# Side-chain changes at the interface of a minibinder and a Nocardia cupin

The starting design is an 80-residue minibinder that lies against the β-strands of its target, a cupin domain-containing protein from Nocardia. All structures and binding effects described here are computed, and none is measured.

Target sequence: MGRRAFILRQTIIEPGGSSGWHYHDGTLFVLVARGTLDHPGADCAPVTYRRWRVFREPSGPRYPHVARNIGTEPVLLCVLYVTPVGSPLSRSVPPPK

Starting binder sequence: DEEDSEYFKLIKKALKKAYKLFKDNKSKFYIVIELDEDGDVIVRIVDDKTGEVLAKKKIPANFDEEVVDKAFRLFDKAIQ

Structure prediction before any mutation:
């Protein structure tokens, strides 16, 4: 088993912005600190998280997701990554279909 | 569910604390915390756009919150 890195990162998504579809090599914990996050996962079901929600993102290529801002104010995310040392923050994938 | 667990509550508290630290920062940096092979804690401040390591500090291993607090202080100095 490889070593883990703990990464604290703040991300801002401007109105109309998107992370693009991706997955992570590790588990993430995400706090929505501002705005409302549009966050569908692999099943493409609508998922939104309002301010002060904390949620977990599972690791692996079976859990692609996208973070989008379909509202009118910036979305601010505070993220804790628990990820293998040396892994990139994310890996881009095409949308599920 | 897992969102109601004691573990998850601690994560939520830590993330709210991190938010206070990042508050006026526009995500120019992020903090990487890891253990080296000797068990010492390595803290890096990384440029979010370029991936460049902007600051690095090795901390003798004390587990738990003291390490986290030191990482947050390093981050705060870096985003000045």
């Amino acid at each position: 088993m490889g070593r883990r890195a703990f990464i604290l990162r703040q991300t801002i998504i401007e109105p109309g912005g998107s992370s693009g579809w991706h997955y992570h090599d590790g588990t993430l914990f995400v706090l929505v600190a501002r705005g409302t996050l549009d966050h569908p996962g692999a099943d493409c079901a609508p998922v939104t998280y309002r301010r002060w929600r904390v949620f977990r993102e599972p690791s692996g290529p079976r859990y692609p997701h996208v973070a989008r801002n379909i509202g009118t104010e910036p979305v601010l995310l505070c993220v804790l990554y628990v990820t293998p040392v040396g892994s990139p923050l994310s890996r881009s994938v095409p949308p599920p279909k | 569910d897992e969102e109601d667990s004691e573990y998850f509550k601690l994560i939520k508290k830590a993330l709210k604390k991190a938010y206070k630290l990042f508050k006026d920062n526009k995500s120019k940096f992020y903090i990487v915390i890891e253990l080296d092979e000797d068990g010492d804690v390595i803290v890096r401040i990384v440029d979010d756009k370029t991936g460049e390591v902007l600051a690095k500090k090795k901390i003798p291993a004390n587990f738990d919150e003291e390490v986290v607090d030191k990482a947050f202080r390093l981050f705060d100095k870096a985003i000045q």

The binder's first helix lays Phe8, Ile11, Leu15 and Tyr19 across a hydrophobic surface that includes target Phe29, Leu31, Trp52 and Val54. Alongside it, binder Ile31 and Ile33 in the first strand form backbone hydrogen bonds with target Leu8 and Phe6. Each variant is made from, and compared with, the best design so far, called the working design.

## The paired strand and the first helix

Ile33Glu changes the residue whose backbone pairs with target Phe6. The variant is predicted to bind the target far worse, and no reliable complex emerges. Glutamate can form the same backbone bond, so the likely problem is a charge where hydrophobic packing is needed.

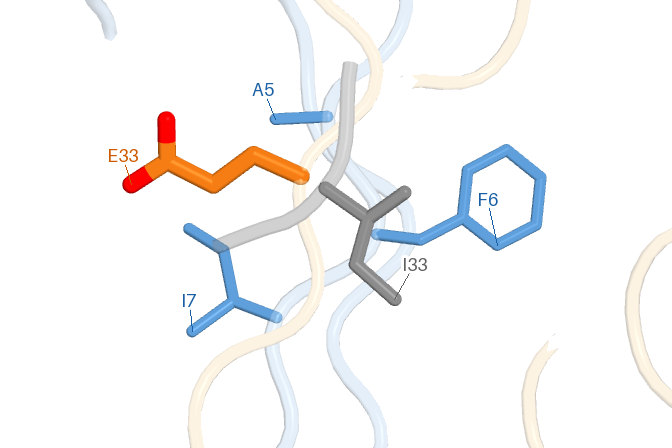
Ile33Glu beside target Ala5, Phe6 and Ile7, with the old side chain gray, the new one orange and target residues blue. Each close-up shows one of several predicted models, with close polar atoms joined by dashes; the text counts only contacts that most of the models share.

Leu15Met + Phe22Leu + Glu37Tyr alters a leucine set among target Phe29, Leu31, Cys78, Val79 and Leu80, a ring against target Leu8 and Gln10, and a loop residue grazing target Arg3. The variant behaves in the model as a compromised binder. Met15 trades target Cys78 for Val30, Leu22 loses target Leu8, and Tyr37 rests on target Arg3. Poorer helix packing is plausible, but the effects are not separated.

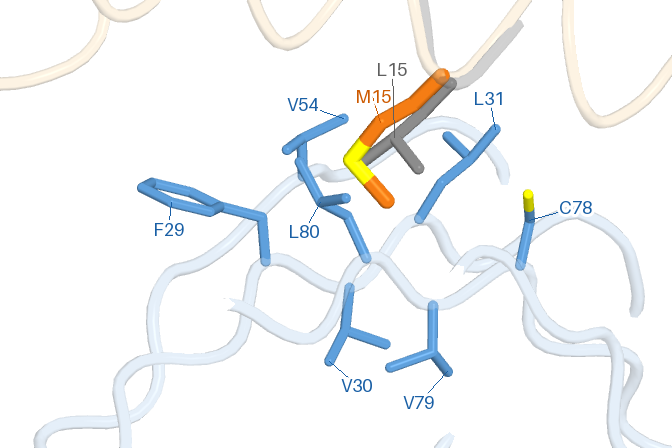
Leu15Met among target Phe29, Val30, Leu31, Cys78, Val79 and Leu80.

Glu3Asp shortens a helix residue that forms a salt bridge with target Arg53. In this binder, the change leaves predicted binding essentially unaltered. Aspartate keeps the bridge, suggesting that either length serves.

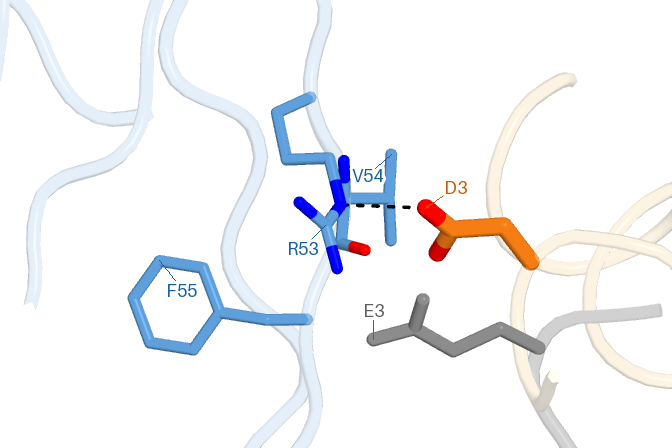
Glu3Asp near target Arg53, Val54 and Phe55.

Phe8Leu + Ile33Pro replaces a ring touching target Phe29, Val54 and Phe55, along with the backbone partner of target Phe6. The variant is expected to bind far worse, and cannot be placed on the target with confidence. Proline lacks the amide hydrogen used in strand pairing and probably disrupts the sheet, although Leu8 in the binder may contribute.

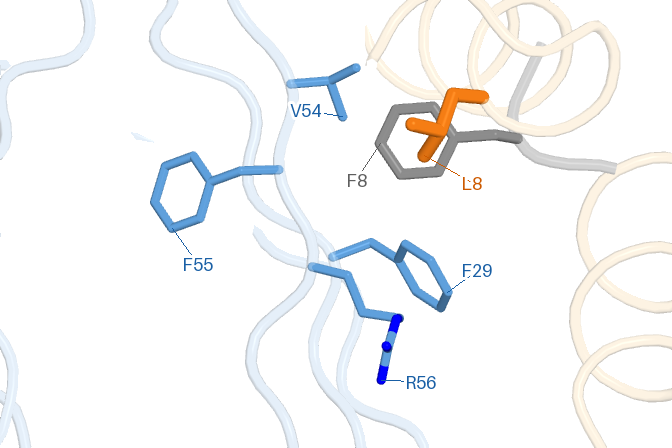
Phe8Leu beside target Phe29, Val54, Phe55 and Arg56.

Lys16Phe + Ser27Gly changes a helix lysine that only brushes target Leu31 and Trp52, and a loop serine hydrogen-bonded to the backbone of target Gln10. The variant is modelled as an improved binder and becomes the working design. Phe16 packs against target Leu31 and Trp52, Gly27 gives up the hydrogen bond, and binder Ala18 meets target Leu8. An aromatic ring plausibly suits this hydrophobic patch better than lysine, though neither change is tested alone.

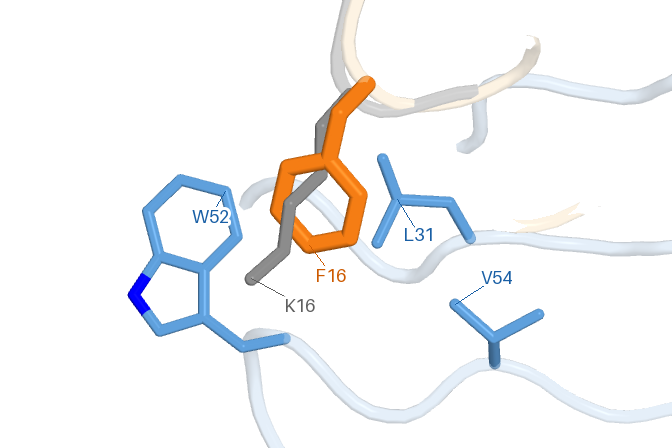
Lys16Phe beside target Leu31, Trp52 and Val54.

Glu2Trp + Ala78Lys replaces a glutamate salt-bridged to target Arg56 and a second-helix alanine just within reach of target Phe29 and Arg56. Together they reduce predicted binding. Trp2 lies against both target residues without the bridge, and Lys78 finds no lasting partner. Binder Tyr7 and Phe8 lose target Phe29, so the tryptophan may displace existing packing.

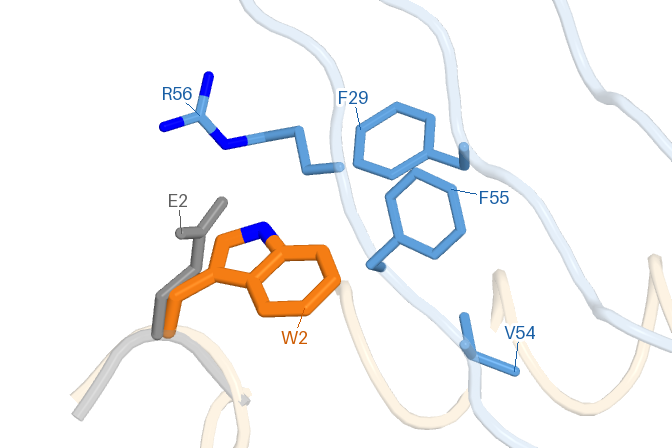
Glu2Trp near target Phe29, Val54, Phe55 and Arg56.

## Along the target's N-terminal strand

Asp48Glu lengthens a loop residue that forms a salt bridge with target Arg9. The variant is predicted to bind worse. The bridge survives with added packing, but binder Tyr30 and Glu34 lose target Leu89 and Val85, respectively. Accommodating the extra methylene may shift the binder's strand.

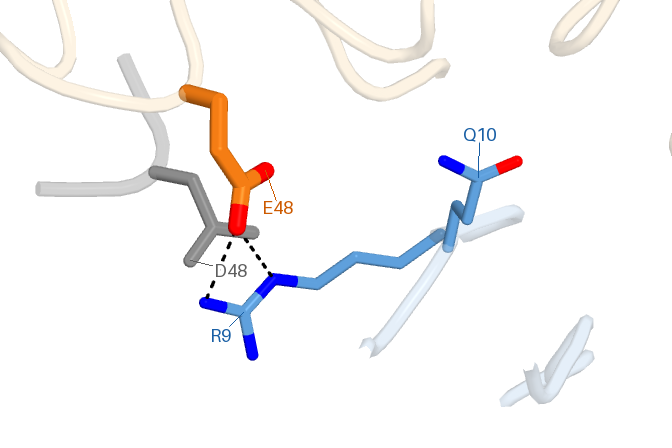
Asp48Glu beside target Arg9 and Gln10.

Leu35Val trims a strand residue in marginal contact with target Arg3. The variant behaves computationally as the equal of the working design. Valine is just as peripheral, which probably explains the tolerance, and the change is not kept.

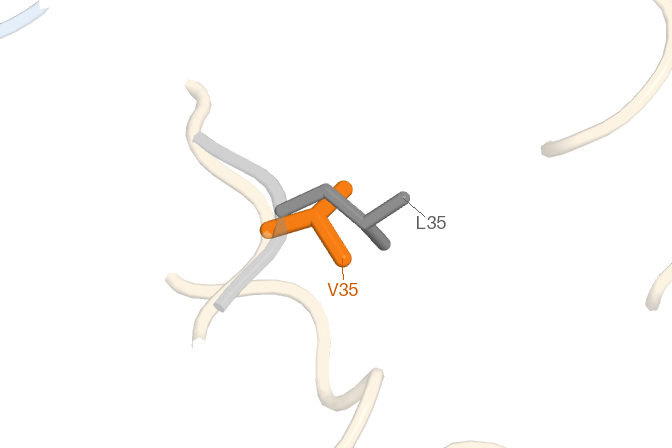
Leu35Val, with no target residue near enough to draw.

Phe22Leu now comes alone, replacing a ring that rests on target Gln10. It makes little difference to predicted binding and is not retained. Leucine preserves the contact. This points toward Leu15Met or Glu37Tyr in the earlier loss, although the background has since changed.

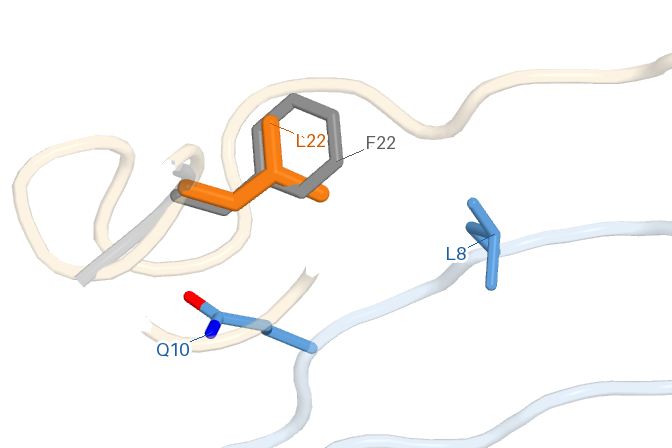
Phe22Leu beside target Leu8 and Gln10.

## The loops and the second helix

Gly27Glu adds a side chain where the binder's loop skims target Gln10. The variant is computed to bind worse. Glu27 holds no stable contact, while binder Phe22 gains target Cys78. The loop may prefer glycine's flexibility to a long, charged residue.

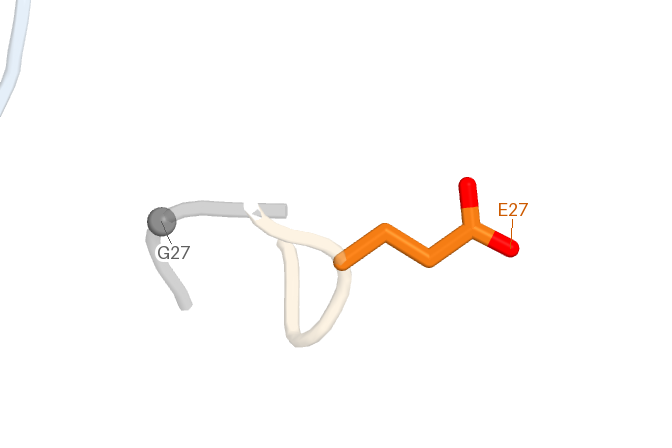
Gly27Glu, with the old binder overlaid on the new pose and no target residue near enough to draw.

Phe75His + Gln80Glu changes a second-helix ring on target Phe6 and a terminal residue with no steady partner. The variant is modelled as equivalent to the working design, which stays in place. His75 meets target Thr27, Phe29 and Val82, while Glu80 remains free. Binder Ala71 picks up target Phe6, so the rearranged contacts may compensate for one another.

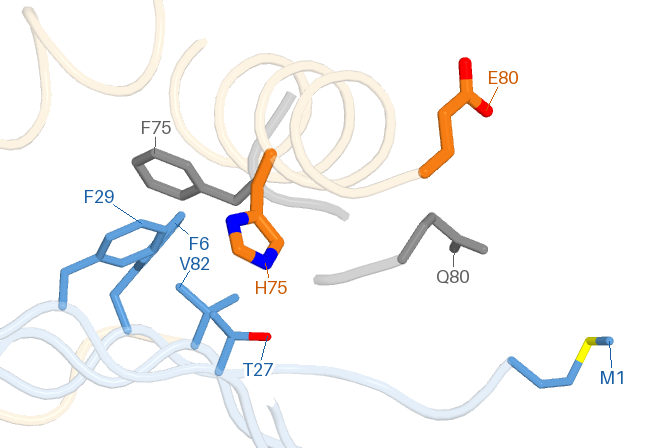
Phe75His + Gln80Glu with target Phe6, Thr27, Phe29 and Val82.

Lys23Leu replaces a loop lysine that scarcely reaches target Gln10. In this binder, the change reduces predicted binding. Leu23 has no persistent contact, and packing shifts elsewhere: binder Ala18 loses target Leu8 as binder Ile31 packs against it. A hydrophobic side chain without a partner may be unfavorable here.

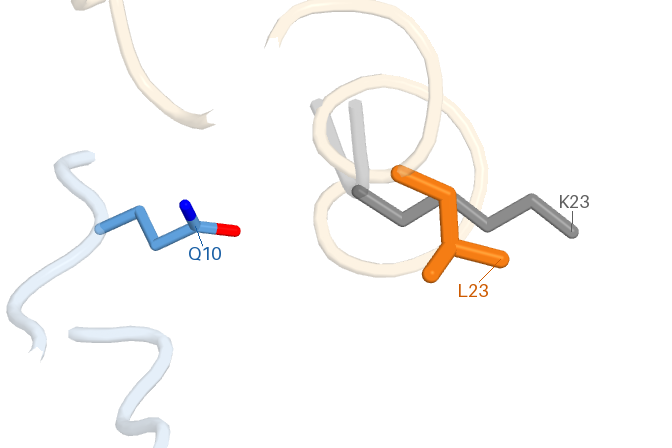
Lys23Leu near target Gln10.

Lys26Gly + Ala61Gly + Asn62Asp changes a lysine lightly touching target Gln10 and Ile12, and two loop residues without steady contacts. The variant is predicted to bind better, and all three changes enter the working design. The new residues add no contacts themselves. Binder Phe22 gains target Arg9 and binder Phe63 gains target Phe6, while the bridge to target Arg53 disappears. Freer loops may let these rings settle, but no single change can be credited.

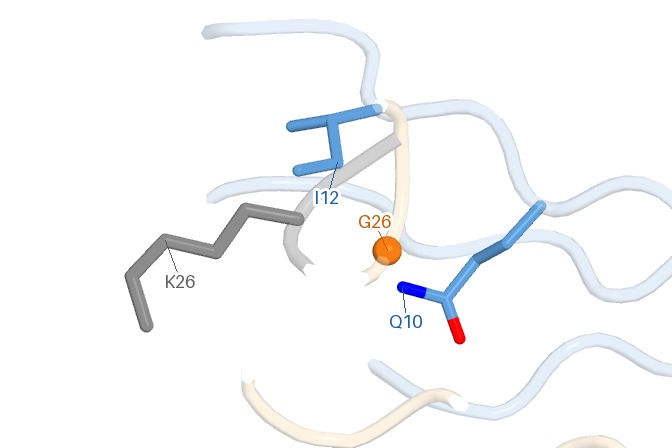
Lys26Gly near target Gln10 and Ile12.

## The strand ends and the helix face

Leu35Val + Glu37Asp shortens two residues at the fringe of target Arg3. The variant behaves in the prediction much like the working design and is set aside. Val35 stays peripheral, while Asp37 forms a salt bridge with target Arg3, perhaps too exposed to water to add much.

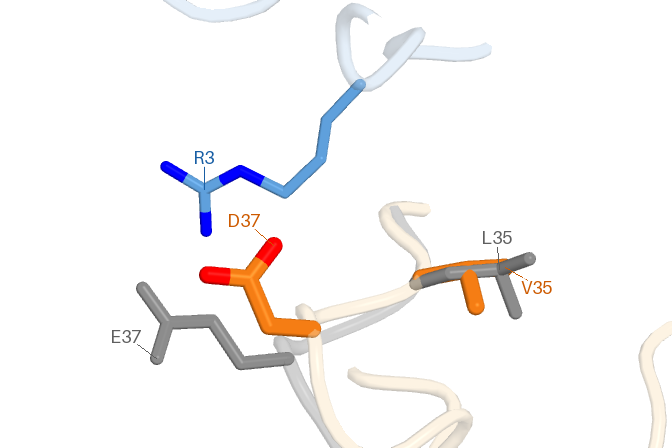
Leu35Val + Glu37Asp near target Arg3.

Tyr19Leu + Tyr30Asp + Ile31Val spans helix and strand. Tyr19 touches target Ala33, Trp52 and Leu76 and hydrogen-bonds to target Arg51, Tyr30 covers target Ile7 and Arg9, and Ile31 pairs with target Leu8. The combination sharply reduces predicted binding. Val31 keeps the pairing, but Leu19 loses the hydrogen bond and exchanges target Leu76 for Leu31. Asp30 bridges to target Arg9 as binder Asp48 lets go. Removing either tyrosine could underlie the loss.

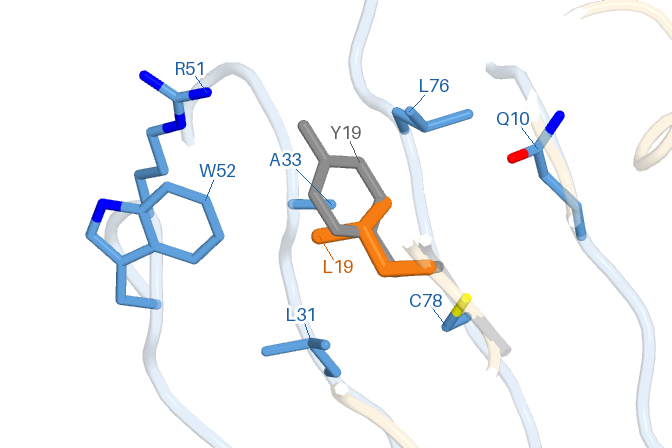
Tyr19Leu among target Leu31, Ala33, Arg51, Trp52 and Leu76.

Tyr7Arg replaces a helix residue that by now only grazes target Phe6. The variant is predicted to bind better and is carried forward. Arg7 remains marginal, so its own contacts do not explain the gain. Elsewhere, binder Ala18 gains a backbone hydrogen bond to target Gln10 and packing on target Cys78, and binder Glu34 bridges to target Arg3, suggesting an indirect adjustment of the fit.

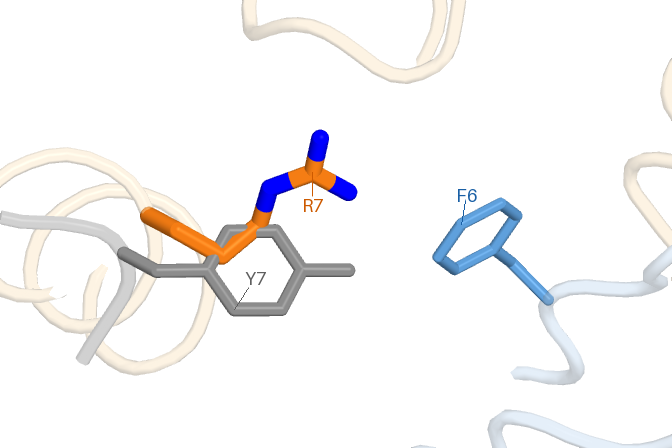
Tyr7Arg near target Phe6.

## The interface as a whole

The best design carries Tyr7Arg + Lys16Phe + Lys26Gly + Ser27Gly + Ala61Gly + Asn62Asp. It is predicted to bind far better than the start, with a confidently modelled interface.

Final binder sequence: DEEDSERFKLIKKALFKAYKLFKDNGGKFYIVIELDEDGDVIVRIVDDKTGEVLAKKKIPGDFDEEVVDKAFRLFDKAIQ

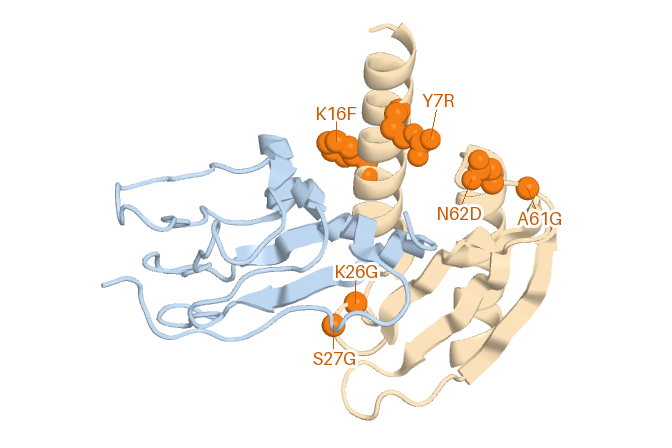
The final complex, with the target pale blue, the binder pale orange and side chains that differ from the start as orange spheres.

The predictions favor a binder that combines a hydrophobic helix face with a paired strand. On the helix, Phe8, Ile11, Leu15 and Phe16 cover the surface around target Phe29, Leu31 and Trp52, and Tyr19 adds both a ring and a hydrogen bond to target Arg51. Position 22 accepts phenylalanine or leucine. On the strand, hydrophobic Ile31, Ile33 and Leu35 pair with the backbones of target Leu8, Phe6 and Arg4, with binder Tyr30, Phe63 and Phe72 supplying aromatic packing nearby. Acidic binder residues meet target arginines at the edges: Glu34 pairs with Arg3, and Asp48, preferred over glutamate, with Arg9.

The favored designs also have arginine at binder position 7 and loop glycines at 26, 27 and 61, though the glycines arrive only alongside other changes. The predictions argue against glutamate or proline at 33, glutamate at 27 and leucine at 23. Less certainly, because the evidence comes from combined changes, they also disfavor tryptophan at 2 and the replacement of Leu15, Tyr19 or Tyr30.